The target is a phage tail assembly chaperone from Rhizobium.

Target sequence: MPEEAEPQGWDGYLWRAWNALKFDRNYPGMGGETPISYTAYARYADDHGIRGEEFEFFLKMMQAIDDEWLSWRAEQRRREEEASKNRRNA

Starting nanobody, numbered sequentially along the chain: QVQLVESGGGLVQAGGSLRLSCAASGSGSGPPLVGWYRQAPGKQRELVAAILTRTLTYYADSVKGRFTLSRDNAKNTVYLQMNSLKPEDTAVYYCNVFADDDYWGQGTQVTVSS

Folding the sequences together gives this model.
Amino acid sequence: MPEEAEPQGWDGYLWRAWNALKFDRNYPGMGGETPISYTAYARYADDHGIRGEEFEFFLKMMQAIDDEWLSWRAEQRRREEEASKNRRNA
Amino acid sequence: QVQLVESGGGLVQAGGSLRLSCAASGSGSGPPLVGWYRQAPGKQRELVAAILTRTLTYYADSVKGRFTLSRDNAKNTVYLQMNSLKPEDTAVYYCNVFADDDYWGQGTQVTVSS
Repeated sequence: MPEEAEPQGWDGYLWRAWNALKFDRNYPGMGGETPISYTAYARYADDHGIRGEEFEFFLKMMQAIDDEWLSWRAEQRRREEEASKNRRNA
Repeated sequence: QVQLVESGGGLVQAGGSLRLSCAASGSGSGPPLVGWYRQAPGKQRELVAAILTRTLTYYADSVKGRFTLSRDNAKNTVYLQMNSLKPEDTAVYYCNVFADDDYWGQGTQVTVSS
């Protein structure tokens, strides 16, 4: 039985939104991925009727999710560079 | 280059428990987002549980209260603890991060007998 005060429904759509927006960012050749833009979040929210305080919550959560993702991606790039350097030196 | 490998499936009687593992290859922590999906024969793959951040999780209504996610960062593994299993939980279970090429592993079969 769903409870209205529980965050499960919101969490479900957050997963869908992040998967929908995952490529709505820049991929510069030298610096890795940029954050998903505010405009992408605003357009997604508008298309799905997410406004006001609900939009503030949506944006805060999505940016937190993307921040963790980008941090992890930066660490993966660092490890790949180190592994590639070790292969060349071997 | 991170790969996710599912394991821990098996045959269990209704009411039983299983713990599935989603192990990430490589050193350090695995990816921050991990979703568990299941697909029964003739049905579409469905999301059953997901970690979105360190503190934000999602459970589908059909499994809430019975399934629990956890993460062991030292082992780069996300676990799905499945309790009070029902025959309708029978499916191949997959874990995935947000994959660009739509790659899905072989999954791990869970079969719940009545």

All structures and binding outcomes here came from prediction, and none was measured.

The first round made Y58F in the nanobody's CDR2, and it was predicted to be tolerated, with no real change in binding. Tyr58 had rested against the target's Asp11 and Gly12, and phenylalanine kept both while also reaching Trp10. The hydroxyl therefore seemed dispensable, but removing it brought no advantage, and the starting design remained the incumbent.

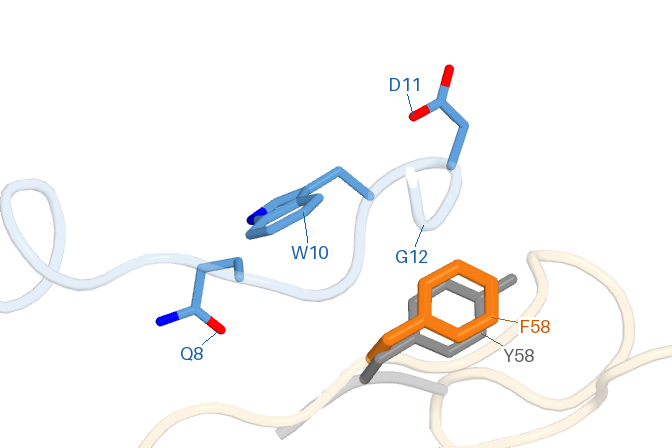
Y58F beside target Gln8, Trp10, Asp11 and Gly12, with the old side chain in gray, the new one in orange and the target's residues in blue. In every panel, a dashed line is a polar contact in that particular model; only those that persist from model to model count as bonds in the text.

Next came G28D/L33Y, both in CDR1. This pair was predicted to be severely damaging, and the variant could not be placed reliably on the target. Gly28 had only grazed target Arg79, whereas Leu33 had sat among target Trp15, Trp18, Ile65 and Trp69. A tyrosine may have been too large for that space, although the new aspartate could also have disturbed the glycine-rich loop.

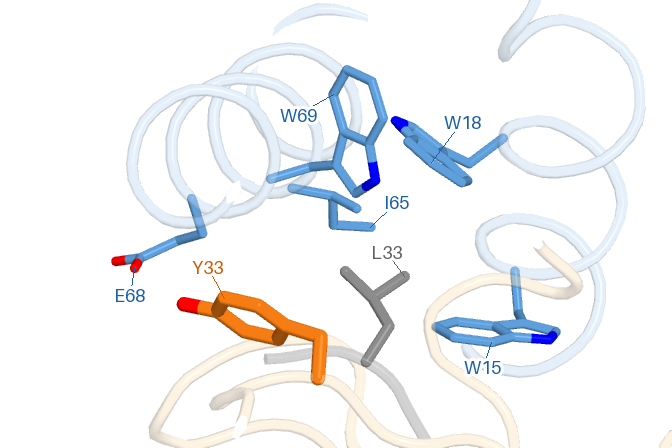
L33Y with target Trp15, Trp18, Ile65, Glu68 and Trp69.

G35I/T53N, spanning CDR1 and CDR2, was predicted to bind far worse than the incumbent. Gly35 had lain at the edge of target Trp15, and Thr53 had leaned on target Ile65 and Glu68. With no dependable model of the complex, the cause was uncertain. Isoleucine could have crowded the tryptophan, or asparagine could have been a poor replacement for threonine's small, partly nonpolar side chain.

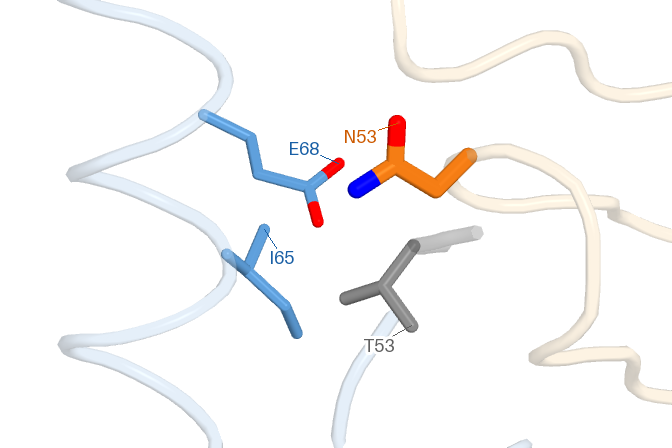
T53N near target Ile65 and Glu68, with the variant laid onto the earlier design's pose.

The single CDR1 substitution P31E came out far behind in the prediction. Pro31 had lain against target Trp72, and the glutamate variant had no convincing binding mode. Proline offers an aromatic ring a compact nonpolar surface and also restricts the backbone. A flexible, charged side chain plausibly gave up both benefits.

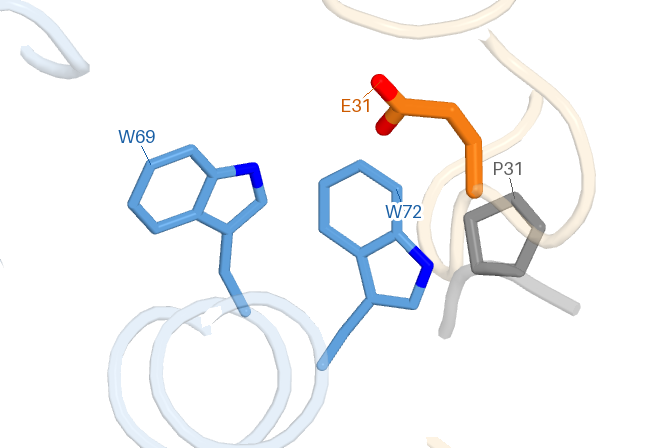
P31E with target Trp69 and Trp72.

With L52T/L56F in CDR2, the nanobody was expected to be a much weaker binder. Leu52 had covered the target's Leu14, Trp15 and Ile65, while Leu56 had met Asp11. No trustworthy complex emerged for the variant. The shorter, more polar threonine may have left that hydrophobic patch poorly covered, but its effect could not be separated from the phenylalanine's.

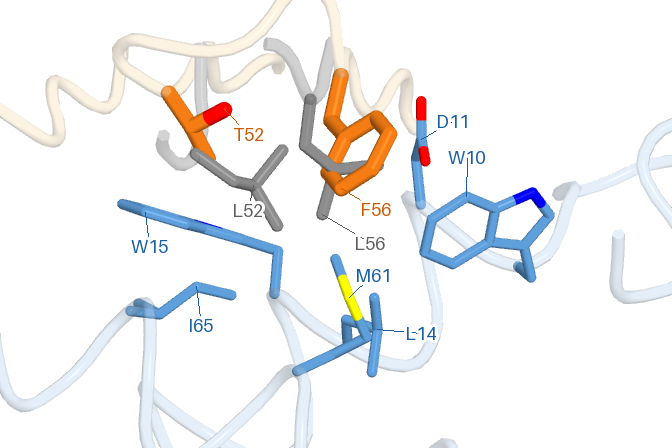
L56F and L52T with target Trp10, Asp11, Leu14, Trp15, Met61 and Ile65.

L33Q, in CDR1, was predicted to be advantageous. Like the leucine, Gln33 lay against target Trp15, Trp18 and Ile65. It lost the contact with Trp69 but formed a hydrogen bond to the backbone of Ile65. Glutamine can lay its methylene groups along nonpolar neighbors while its amide reaches a polar partner, which probably suited this mostly hydrophobic site. This variant became the incumbent.

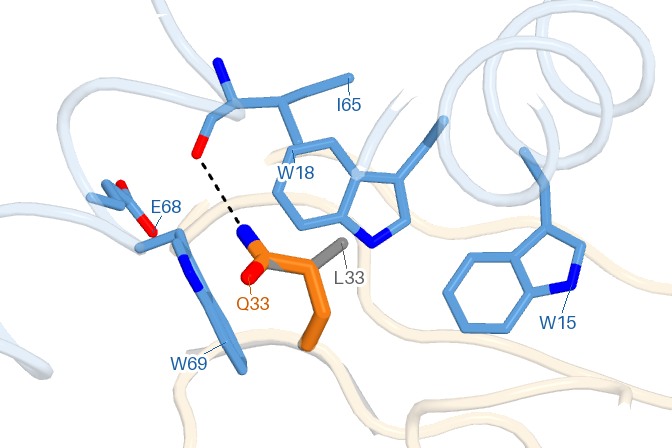
L33Q among target Trp15, Trp18, Ile65, Glu68 and Trp69.

The following round applied L52Y/Y58F to CDR2, and the result was predicted to bind worse than the Gln33 incumbent. Tyr52 retained leucine's contacts with target Leu14, Trp15 and Ile65, Phe58 stayed against Asp11 and Gly12, and the nanobody's Leu56 picked up target Met61. Those contacts did not explain the decline. Since Y58F alone had been neutral in the starting design, the tyrosine at 52 was the likelier cause.

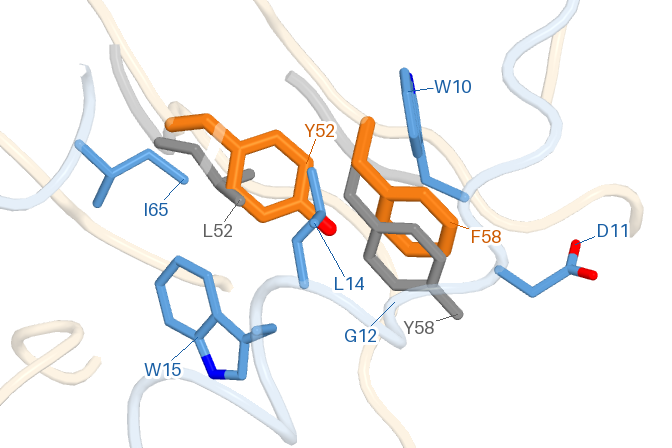
L52Y and Y58F with target Trp10, Asp11, Gly12, Leu14, Trp15 and Ile65.

L52F on its own was predicted to be highly damaging. Phenylalanine touched the same target residues as leucine, Leu14, Trp15 and Ile65, and extended to Asp11, so no lost contact accounted for the result. Together with the tyrosine variant, this suggested that a flat, rigid ring fitted the patch less well than a branched aliphatic side chain, though it left unclear why phenylalanine fared worse than tyrosine.

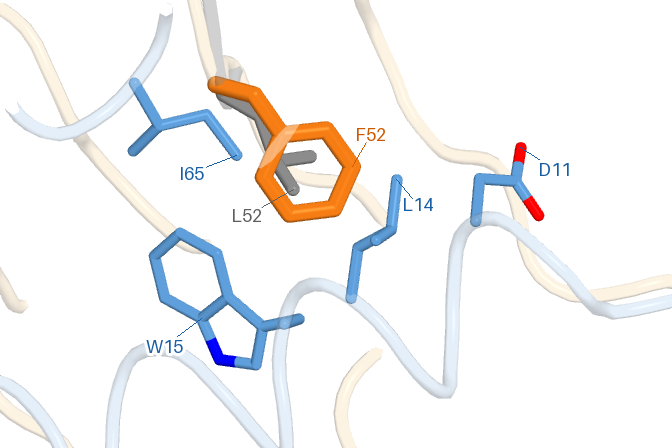
L52F with target Asp11, Leu14, Trp15 and Ile65.

In CDR3, N96Q/F98L came out behind in the prediction. Position 96 only skimmed target Trp15 with either side chain. Phe98 had lain against target Lys22 and Trp69, whereas Leu98 turned to Trp15, Trp18 and Asn19 and made a backbone hydrogen bond to Lys22. The neighboring Ala99 gained contact with target Trp69 but lost its backbone hydrogen bond to Asn19. The loop had apparently resettled less favorably, perhaps for want of the aromatic ring, although neither substitution was tested alone.

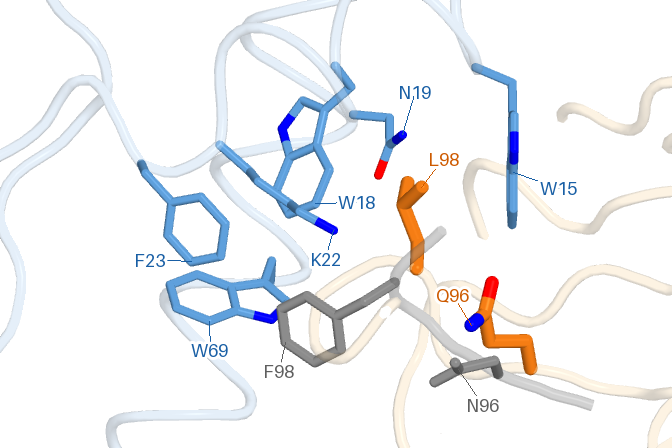
F98L and N96Q with target Trp15, Trp18, Asn19, Lys22, Phe23 and Trp69.

Q33D, back in CDR1, was expected to give a far weaker binder. Gln33 had combined contacts to target Trp15, Trp18 and Ile65 with its hydrogen bond to the Ile65 backbone, and with aspartate the complex could no longer be modelled with confidence. Aspartate is shorter, lacks an amide to donate a hydrogen bond, and is costly to bury. The benefit of glutamine thus seemed to depend on its reach and neutrality as well as its polarity.

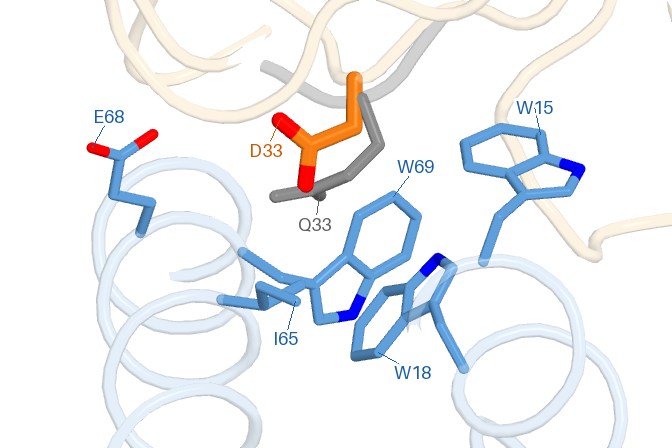
Q33D near target Trp15, Trp18, Ile65, Glu68 and Trp69, with the variant laid onto the earlier design's pose.

The CDR2 pair R54K/L56R was predicted to bind better. Lys54 kept the backbone hydrogen bond to target Glu68 but gave up the salt bridge that arginine had made with it. Where Leu56 had simply rested against target Asp11, Arg56 formed a salt bridge and also lay along Met61. The nanobody's Leu52 gained contact with Asp11 too. Arginine plausibly suited a site offering both an acid and a nonpolar neighbor, but the gain could only be assigned to the pair. Both substitutions joined Gln33 in the incumbent.

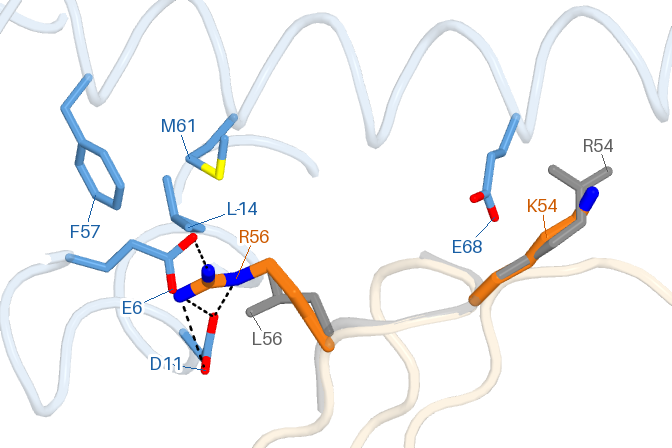
L56R and R54K with target Glu6, Asp11, Leu14, Phe57, Met61 and Glu68.

G28E/G35L, both in CDR1, fell far behind in the prediction. Glu28 only brushed target Gln76 and Arg79, little more than glycine had done. Leu35 pressed against target Trp15, which glycine had scarcely reached, but the nanobody's Gln33 and Ala50 lost their contacts with that tryptophan, and framework Tyr37 lost its hydrogen bond to it. The leucine appeared to take up room that Trp15 needed, though a contribution from Glu28 could not be excluded.

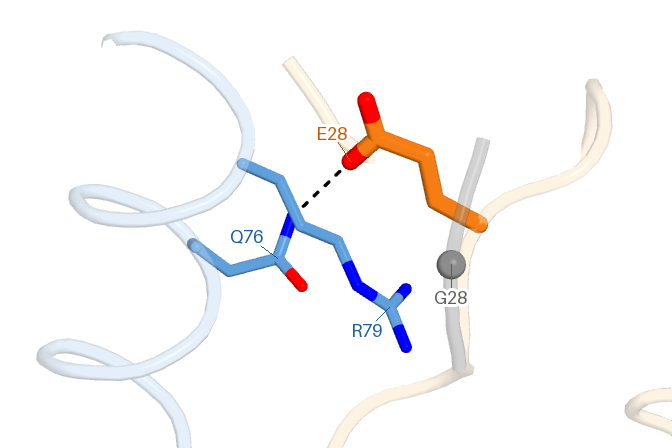
G28E with target Gln76 and Arg79.

T57S in CDR2 was predicted to be tolerated, leaving binding about the same. Threonine and serine alike made only marginal contact with target Asp11, so the missing methyl group probably mattered little. The nanobody's Thr53 gained a contact with target Ala64 without evident benefit, and the incumbent was kept.

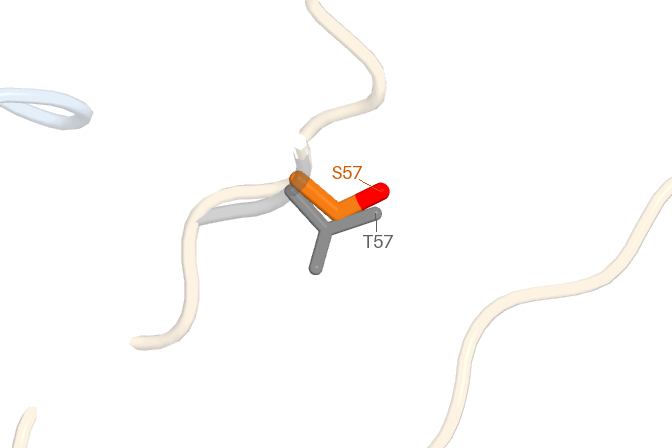
T57S, with no target residue close enough to be drawn.

G30A/D101G, in CDR1 and CDR3, came out ahead in the prediction. Ala30 preserved glycine's backbone hydrogen bond to target Trp72. Asp101 had been just within reach of target Lys22, and Gly101 was similarly peripheral, near Phe23.

Around them, the nanobody's Ser29 gained a hydrogen bond to target Trp72, Pro32 settled against Trp69 and Lys54 against Glu68. Meanwhile, its Val2 left target Trp72, Val97 left Trp18, and Ala99 lost a backbone hydrogen bond to Asn19. Alanine may have steadied CDR1, or glycine may have let CDR3 relax, but these mixed changes did not single out a cause. Both substitutions were carried forward.

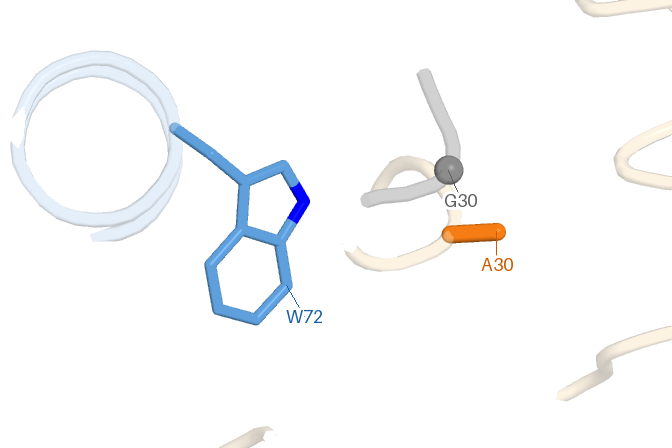
G30A with target Trp72.

G35R, alone in CDR1, was predicted to bind much worse. Unlike glycine, arginine lay firmly against target Trp15 and hydrogen-bonded to Asn19, but it also brought positive charge close to Lys22. As in the Leu35 variant, the nanobody's Gln33, Tyr37 and Ala50 all lost their interactions with Trp15. The same losses with such different side chains pointed to bulk as the main problem, which also fitted the earlier Ile35 variant.

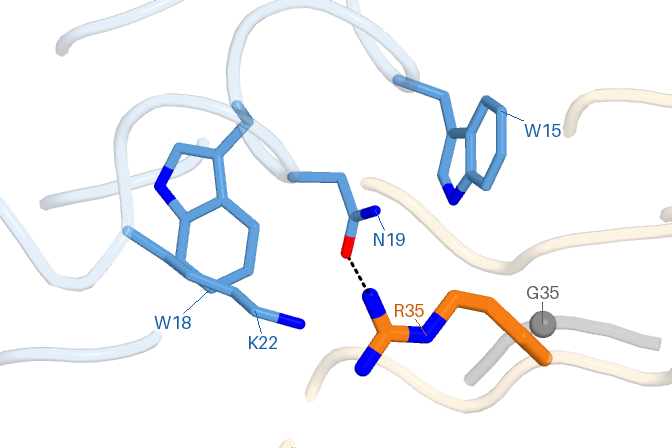
G35R with target Trp15, Trp18, Asn19 and Lys22.

The CDR3 pair F98I/D102N was expected to make a weaker binder. In the incumbent, Phe98 touched target Trp18, Lys22, Phe23 and Trp69. Ile98 kept the Lys22 contact and a backbone hydrogen bond to Trp69 but lost the packing against the aromatic residues. Asn102 still touched target Lys22, without the salt bridge that Asp102 had made. Either loss could have explained the decline, and neither substitution was retained.

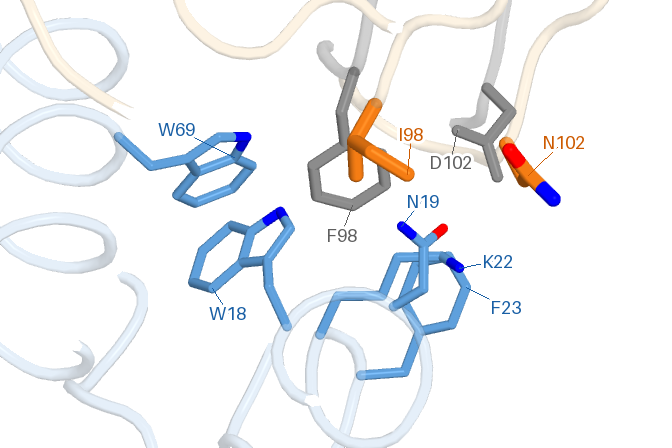
F98I and D102N with target Trp18, Asn19, Lys22, Phe23 and Trp69.

The best design overall carried G30A/L33Q/R54K/L56R/D101G. It was predicted to bind far better than the starting nanobody, with a confidently modelled interface.

Final sequence: QVQLVESGGGLVQAGGSLRLSCAASGSGSAPPQVGWYRQAPGKQRELVAAILTKTRTYYADSVKGRFTLSRDNAKNTVYLQMNSLKPEDTAVYYCNVFADGDYWGQGTQVTVSS

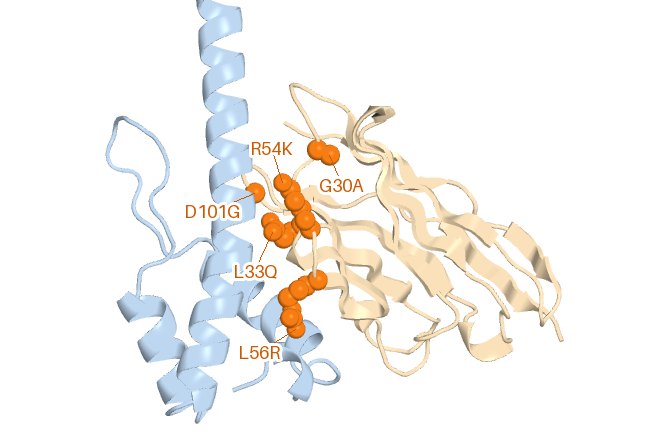
The final complex, with the target in pale blue, the nanobody in pale orange and the side chains that differ from the start as orange spheres.

The predictions favored a binder that fitted closely around the target's helical, tryptophan-rich face. Target Trp15 was central, contacted by the nanobody's Gln33, Leu47, Ala50 and Leu52 and hydrogen-bonded by Tyr37, with Gly35 apparently leaving it room. Position 33 did best with a neutral glutamine that reached the target's Ile65 backbone, and position 52 with leucine over target Leu14 and Ile65. In CDR1, Ser29 and Ala30 hydrogen-bonded to target Trp72, while Pro31 and Pro32 lay against it. In CDR3, the favored designs kept an aromatic Phe98 against target Trp18, Phe23 and Trp69.

Toward the edges, the predictions favored complementary charges, with the nanobody's Arg56 facing target Asp11 and its Asp102 facing target Lys22, although both were tested only in paired substitutions. Binder positions 57 and 58 accepted conservative changes. The choices to avoid were bulk at 35, an aromatic ring at 52, aspartate at 33, glutamate in place of Pro31 and, less certainly, an aliphatic side chain at 98. Added contacts were not enough when they displaced the residues already surrounding the target's Trp15.